Mutations of a nanobody modelled against a Bacteroidota DUF3291 protein

The starting design was a 124-residue nanobody (VHH), modelled against a helix-and-strand surface of a DUF3291 domain-containing protein from Bacteroidota. All structures and changes in binding described here were computed, and none was measured at the bench. Residues are numbered sequentially along each chain, without an antibody numbering scheme.

Target sequence: MIISTTELRVKDLLQLPLFFRLSKASVEQARRAPGNLQVSVRGTLLSGMTLTAWKDEASMMAYRNSGAHAEAMRNLKKVTRRYRTIWYEADGIPNWKEARQKLLQKPFREF

Starting nanobody sequence: QVQLQESGGGLVQAGGSLRLSCATSTHLSGTYITAWFRQAPGKEREFVAVLLLSDDRTDYANSVKNRFTISRDNAKNTVYLQMNSLKPEDTAVYYCAAFNINGGWVSFDDYFNWGQGTQVTVSS

Co-folded model of the target and the binder:
Amino acid sequence: MIISTTELRVKDLLQLPLFFRLSKASVEQARRAPGNLQVSVRGTLLSGMTLTAWKDEASMMAYRNSGAHAEAMRNLKKVTRRYRTIWYEADGIPNWKEARQKLLQKPFREF
Amino acid sequence: QVQLQESGGGLVQAGGSLRLSCATSTHLSGTYITAWFRQAPGKEREFVAVLLLSDDRTDYANSVKNRFTISRDNAKNTVYLQMNSLKPEDTAVYYCAAFNINGGWVSFDDYFNWGQGTQVTVSS
Repeated sequence: MIISTTELRVKDLLQLPLFFRLSKASVEQARRAPGNLQVSVRGTLLSGMTLTAWKDEASMMAYRNSGAHAEAMRNLKKVTRRYRTIWYEADGIPNWKEARQKLLQKPFREF
Repeated sequence: QVQLQESGGGLVQAGGSLRLSCATSTHLSGTYITAWFRQAPGKEREFVAVLLLSDDRTDYANSVKNRFTISRDNAKNTVYLQMNSLKPEDTAVYYCAAFNINGGWVSFDDYFNWGQGTQVTVSS
């Protein structure tokens, strides 16, 4: 399976309404997407993490490049202070500690 | 959970004004974010305005900037949206929303408590 994990920081409290709308739409799309195995999210105030699990890389890429997720990516600079993401093959779904350890391999993109 | 009730919608001519009210079931502390959204038929719900109760900062969608004003009256547990210079494209169901920032987030599904909406129709 493919695990995709993202960590982000929202720019300011003022961006939370738009950020939540875009994020909700992206999560709903992921749950309906062909090949999705899991969608998990967590966060505190302005910081958040997402984890999605996919049958294969093609399923994950089809999700990322379409619909509400593509719209969210077009708005990333507007609502996001910084973000990083990683995807990798795995035999099972990691816990949040393990998922964060994988993310440490990637630098943040600052906006 | 906080319950929200919108009121003040109706039919208005282009160029007119309307004030929407959002009554909250309890006093909203400074840890709340309040916002207005709208949804026209066949379209996604879109952001309109936000008010931070911590420091009264506001922001607006570009399409309503300088025409709409979000405000509050703590004595009445009410958030307002003053809509001036209304245009036919402002026709939508308007939703009030509130979120307590101390709750954090556990999922992206719906952090806001939503009202049931009030219809605004702007005739040309």

The nanobody lay across a largely hydrophobic helical stretch of the target, from Leu13 to Val27, and reached the neighbouring strands with CDR3. Ile33 of CDR1 and Leu52 of CDR2 met target Leu13, while Arg57 of CDR2 formed a salt bridge with target Asp12. Nanobody Ala35, Phe37, Phe47, Val50 and Phe112 surrounded target Pro17, and framework residues Glu44 and Arg45 made polar contacts with target Arg21. In CDR3, Phe99, Trp105, Phe108, Tyr111 and Phe112 formed an aromatic cluster around target Phe19 and Phe20, and Trp105 also made a main-chain hydrogen bond with target Gly43.

Each design was built from, and compared with, the best design up to that point, called the incumbent. All mutations were in the nanobody.

1. Thr31Ser, in CDR1, was predicted to leave the stability of the complex essentially unchanged. Neither threonine nor serine made a persistent contact with the target. The exchange kept the hydroxyl and removed a methyl group that apparently contributed little. The starting design remained the incumbent.

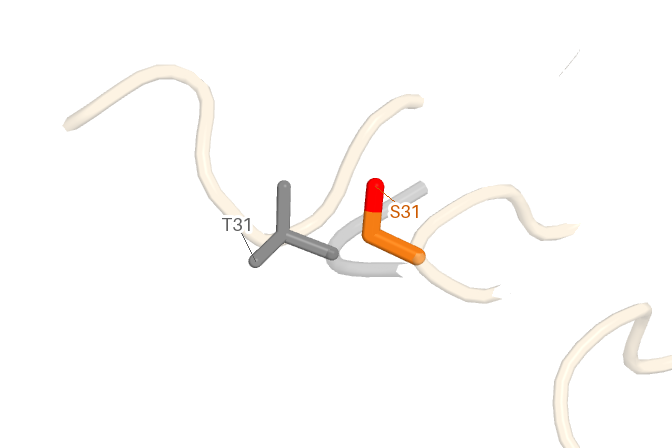
Close-up of Thr31Ser, with the old side chain in gray and the new one in orange; target residues, blue in these close-ups, are too distant to appear here. Here and below, any dashes link polar atoms that lie close in one sampled model; the text goes by what most predictions agree on, which may be fewer bonds.

2. Val106Asp, in CDR3, was predicted to stabilize the complex. Valine had only grazed Val41 on a target strand, whereas aspartate lay in light contact with both Val41 and Arg42. A carboxylate near that arginine may have been electrostatically favorable, although no salt bridge was seen and such marginal contacts do not fully explain the gain. This design became the incumbent, and Asp106 was carried forward.

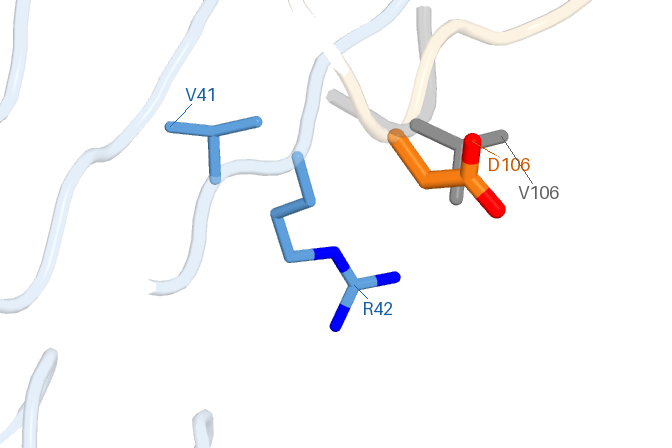
Val106Asp shown with target Val41 and Arg42.

3. With Ile33Leu, in CDR1, the predicted stability was about the same as the incumbent's. Isoleucine had rested against target Leu13 and Leu16, but leucine kept only Leu16, and nanobody Ala35 lost its contact with target Pro17. A hydrophobic side chain of the same size thus seemed adequate despite its different branching. Ile33 was retained.

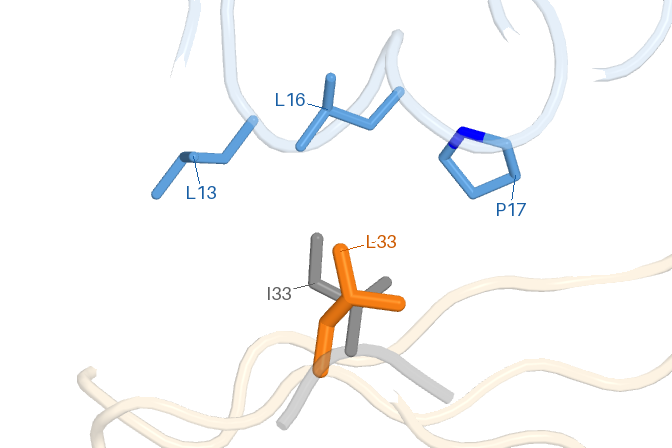
Ile33Leu shown with target Leu13, Leu16 and Pro17.

4. Ile101Phe, in CDR3, was predicted to destabilize the complex strongly. Isoleucine had sat against target Leu13 and the loop residue Leu45. The mutant could not be placed reliably on the target, so its contacts were unknown. Because both side chains are hydrophobic, the likelier problem was shape, with a rigid ring too large for the space between the leucines. The mutation was discarded.

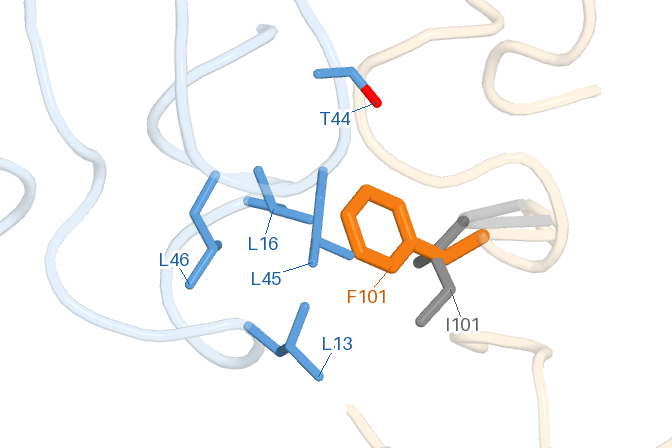
Ile101Phe laid onto the earlier design's pose, with target Leu13, Leu16, Thr44, Leu45 and Leu46.

5. For Val50Met, in CDR2, the prediction was a less stable complex. Methionine kept valine's contacts with target Leu14 and Pro17 and also reached Gln15. Elsewhere, nanobody Phe99 gained target Leu16, and Trp105 gained target Val10 and a hydrogen bond to the Leu45 backbone. However, nanobody Ile33 lost target Leu16, Ala35 lost Pro17, and Arg45 lost its backbone hydrogen bond with Arg21. The longer side chain may have nudged the target helix out of its seat, at a cost the new contacts did not repay. Val50 was kept.

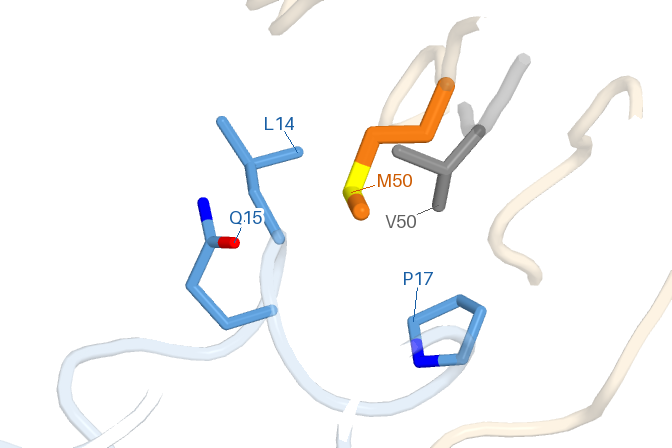
Val50Met shown with target Leu14, Gln15 and Pro17.

6. Asp110Asn, in CDR3, had no appreciable effect on predicted stability. Neither residue was in sustained contact with the target. Asparagine preserves the size and polarity of aspartate without its charge, which suggested that the charge mattered little here. The incumbent was unchanged.

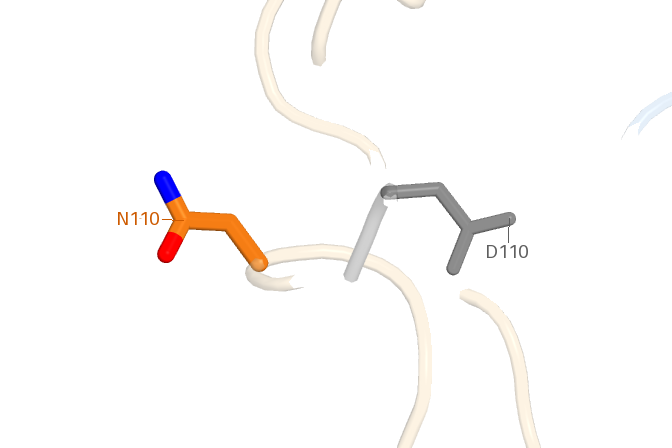
Asp110Asn, with the old binder laid onto the new pose and no target residue near enough to be drawn.

7. Leu52Tyr, in CDR2, gave a large predicted destabilization. Leucine had nestled against target Leu13 and Leu14, an aliphatic patch well matched to its own chemistry. No dependable binding orientation emerged with tyrosine, whose longer ring could have crowded the helix or forced a hydroxyl against nonpolar surface. Leu52 stayed.

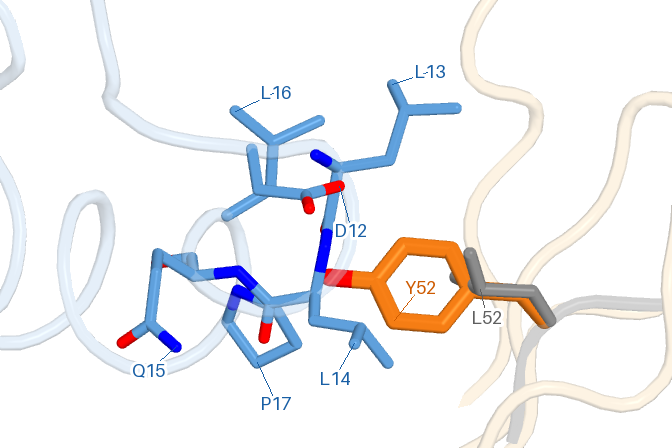
Leu52Tyr laid onto the earlier design's pose, with target residues Asp12 through Pro17.

8. Arg57Leu, also in CDR2, was predicted to destabilize the complex severely. Arginine had both paired with target Asp12 and lain against Leu14, a dual role that suits its charged tip and long aliphatic stem. The position of the mutant on the target was uncertain. Leucine could offer hydrophobic surface but neither the charge nor the reach, so loss of the salt bridge was a plausible cause. The incumbent kept Arg57.

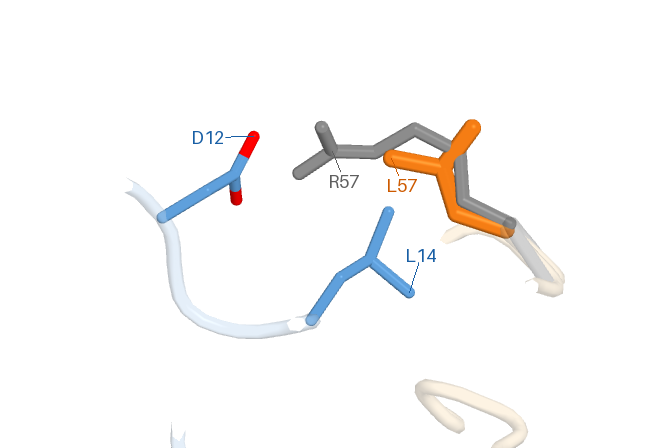
Arg57Leu laid onto the earlier design's pose, with target Asp12 and Leu14.

9. Ile33Asn, in CDR1, made the predicted complex far less stable. The isoleucine contacts with target Leu13 and Leu16 could not be compared with those of asparagine, for which no trustworthy complex was obtained. A polar amide facing leucines would give up water without finding hydrogen-bond partners. Since leucine had been tolerated in design 3, the position appeared to need hydrophobicity more than an exact shape. The mutation was not adopted.

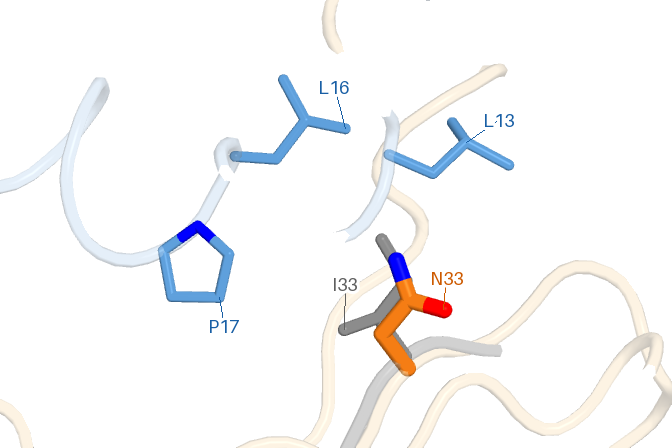
Ile33Asn laid onto the earlier design's pose, with target Leu13, Leu16 and Pro17.

10. Asp110Ser, in CDR3, was predicted neither to stabilize nor to destabilize the complex appreciably. Serine, like aspartate, stayed clear of the target. Nanobody Trp105 gained a hydrogen bond to the backbone of target Leu45, without evident benefit. As in design 6, a small neutral polar residue was an acceptable substitute, and the incumbent stood.

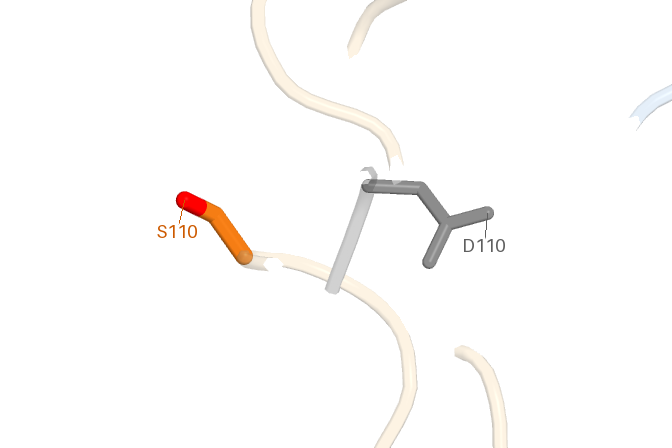
Asp110Ser, with the old binder laid onto the new pose and no target residue within drawing range.

11. Phe112Leu, in CDR3, left predicted stability at roughly the incumbent's level. Phenylalanine had touched target Pro17 and Phe20, whereas leucine reached only Phe20. Nanobody Arg57 also lost its contact with target Leu14. Hydrophobic cover for Phe20 may have been sufficient here, with no strict need for a ring. Phe112 was retained.

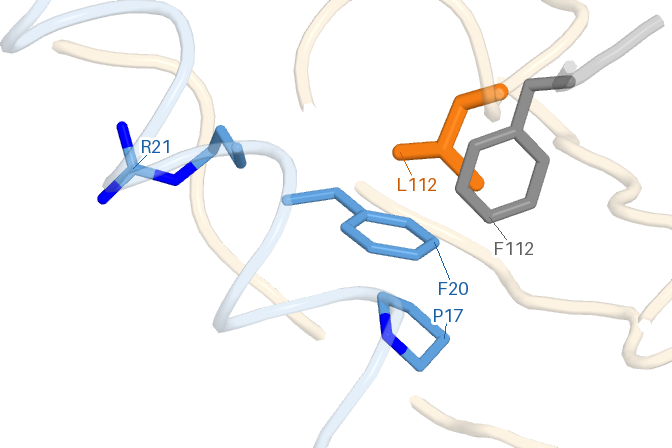
Phe112Leu shown with target Pro17, Phe20 and Arg21.

12. Asp110Leu, in CDR3, was predicted to be strongly destabilizing. Aspartate had made no lasting target contact, and the mutant had no well-defined placement, so the contacts did not explain the result. Asparagine and serine had both been tolerated, which argued against loss of charge as the cause. A hydrophobic side chain may instead have disturbed the conformation of CDR3. Asp110 was kept.

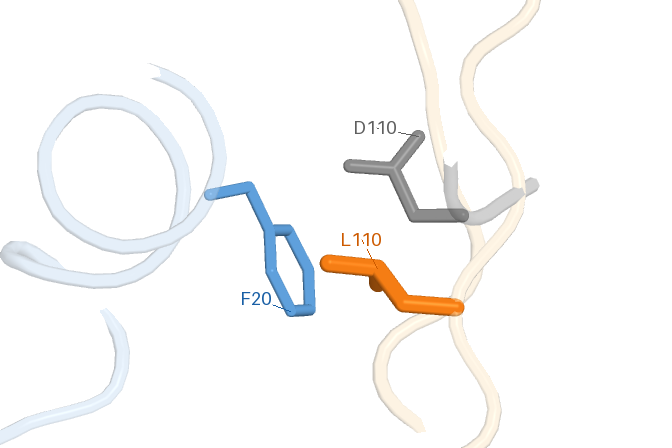
Asp110Leu laid onto the earlier design's pose, with target Phe20.

13. Asn100Arg and Gly104Arg, introduced together in CDR3, were predicted to stabilize the complex. Position 100 made no regular target contact before or after. Gly104 had only brushed target Gly43 and Thr44, whereas Arg104 lay against Thr44, although it also brought a positive charge close to target Arg42. Nanobody Phe47 lost its contact with target Pro17. The added surface against Thr44 may have outweighed the repulsion, but neither mutation was tested alone, so the gain belonged to the pair. Both were carried forward in the new incumbent.

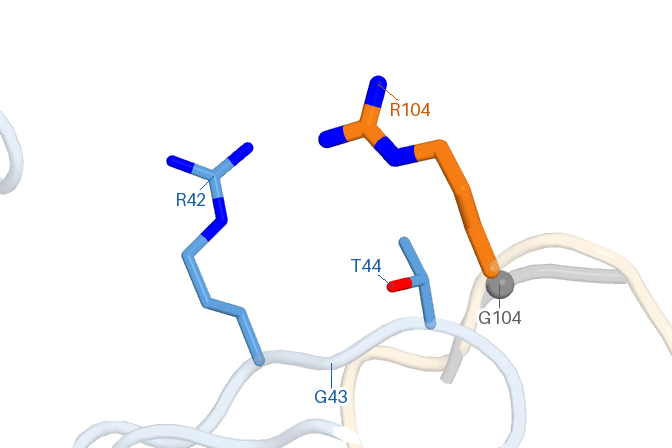
Gly104Arg shown with target Arg42, Gly43 and Thr44.

14. Phe108Tyr, in CDR3, was neutral for the predicted stability of the complex. Both rings contacted Phe19, Phe20, Ser23, Lys24 and Val27 on the target helix and Val41 on the adjacent strand. The site evidently had room for the hydroxyl but gained nothing clear from it. The incumbent, with Phe108, was unchanged.

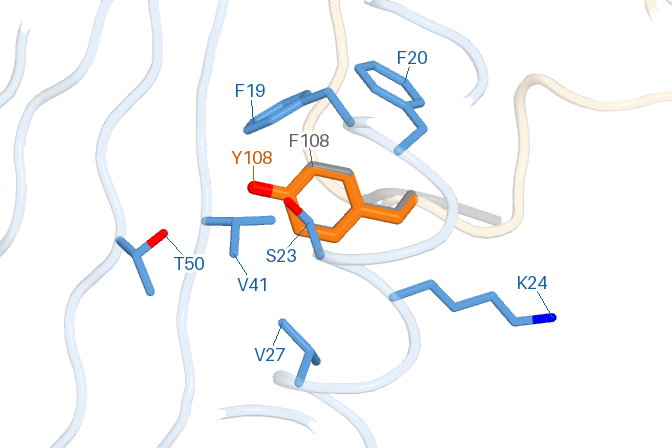
Phe108Tyr shown with target Phe19, Phe20, Ser23, Lys24, Val27, Val41 and Thr50.

15. Phe108Leu, at the same CDR3 position, was predicted to destabilize the complex. Leucine kept target Phe20, Ser23 and Lys24 but no longer reached Phe19, Val27 or Val41. Nanobody Trp105 picked up target Val41 while losing Phe19. The smaller side chain probably underfilled the space between helix and strand that either aromatic ring had spanned. It was not carried forward.

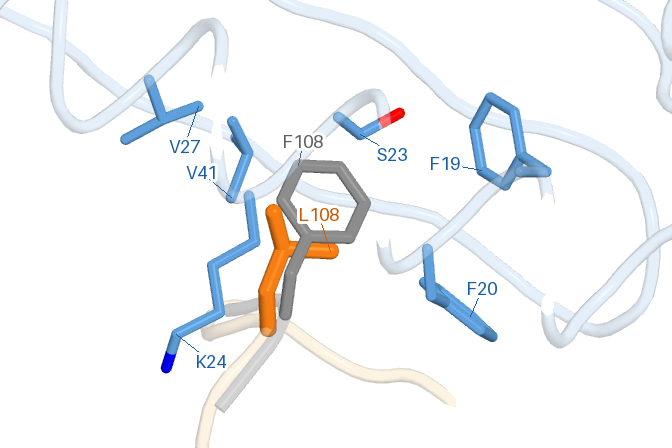
Phe108Leu shown with target Phe19, Phe20, Ser23, Lys24, Val27 and Val41.

16. A large destabilization was predicted for Phe108Asp. The broad contact of phenylalanine with helix and strand had no counterpart to examine, because the mutant did not settle into a credible orientation. Aspartate would both underfill the site and put a charge among mostly nonpolar residues, which nearby target Lys24 apparently could not offset. Together, the substitutions at 108 pointed to a need for a large, mainly hydrophobic ring. Phe108 remained.

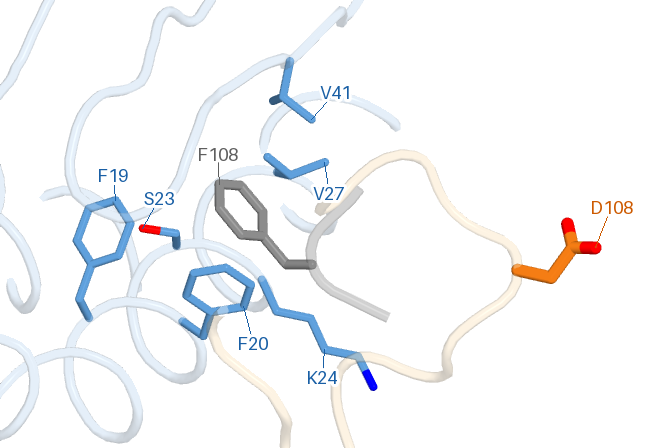
Phe108Asp laid onto the earlier design's pose, with target Phe19, Phe20, Ser23, Lys24, Val27 and Val41.

17. Thr34Met, in CDR1, was predicted to stabilize the complex greatly. Neither residue made a persistent target contact, but the surrounding interface shifted. Nanobody Asp59 gained a hydrogen bond to target Gln15, and Phe112 gained contact with target Arg21. Nanobody Ala35, Phe37 and Val50 all lost target Pro17, and Arg45 came near the like-charged target Arg21. These mixed changes did not by themselves explain so large a gain. This position usually points into the core of a nanobody, so methionine may have acted indirectly, by altering how the binding loops were supported. The design became the incumbent.

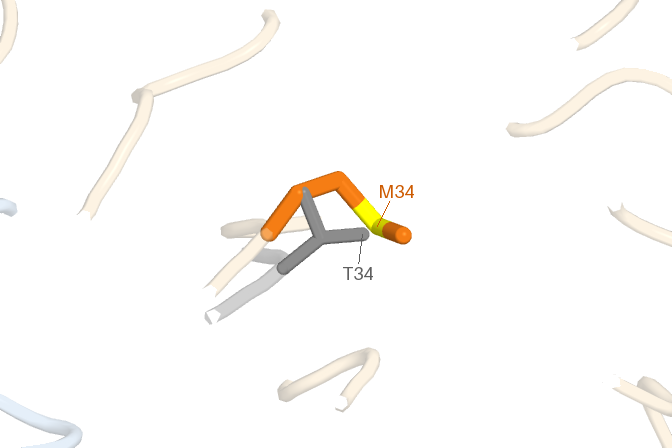
Thr34Met, with no target residue close enough to be drawn.

Design 17 was the best overall. It carried Thr34Met, Asn100Arg, Gly104Arg and Val106Asp, and was predicted to form a far more stable complex than the starting design, with a well-defined interface.

Final nanobody sequence: QVQLQESGGGLVQAGGSLRLSCATSTHLSGTYIMAWFRQAPGKEREFVAVLLLSDDRTDYANSVKNRFTISRDNAKNTVYLQMNSLKPEDTAVYYCAAFRINGRWDSFDDYFNWGQGTQVTVSS

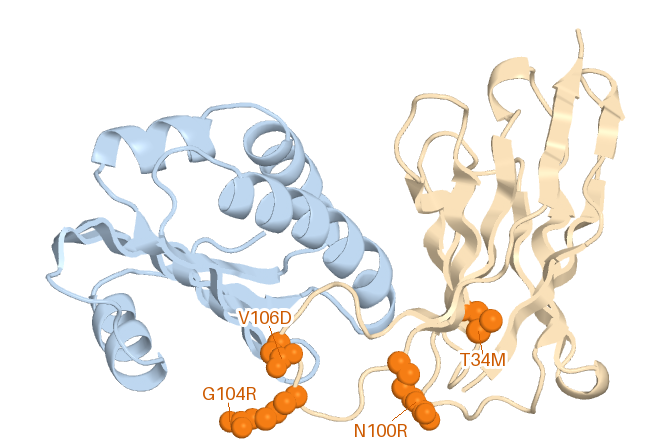
The whole final complex, with the target in pale blue, the nanobody in pale orange and the side chains that differ from the start as orange spheres.

Overall, the predictions favored a binder that covered the target's hydrophobic helical stretch with closely fitting side chains. In CDR3 they favored phenylalanine or tyrosine at 108, spanning target Phe19, Phe20, Val27 and Val41, while leucine sufficed at 112. Nanobody Phe99, Trp105 and Tyr111 also covered target Phe20, and Trp105 kept its main-chain bond to target Gly43, but these positions were never mutated. Toward target Leu13 and Leu14, the preference was for aliphatic residues of moderate size: isoleucine or leucine at 33, valine at 50 and leucine at 52. Isoleucine was likewise preferred at 101, where it ended up against target Phe20.

At the polar edges, the predictions favored Arg57 opposite target Asp12 and Asp106 near target Arg42, and the final model also paired nanobody Asp59 with target Gln15 and Asp109 with target Lys24. Methionine at 34 and the arginine pair at 100 and 104 were favored as well, although they made little direct contact. The changes to avoid, on these predictions, were aromatic rings at 52 and 101, methionine at 50, a polar residue at 33, a smaller or charged residue at 108, loss of the arginine at 57, and leucine in place of a small polar residue at 110.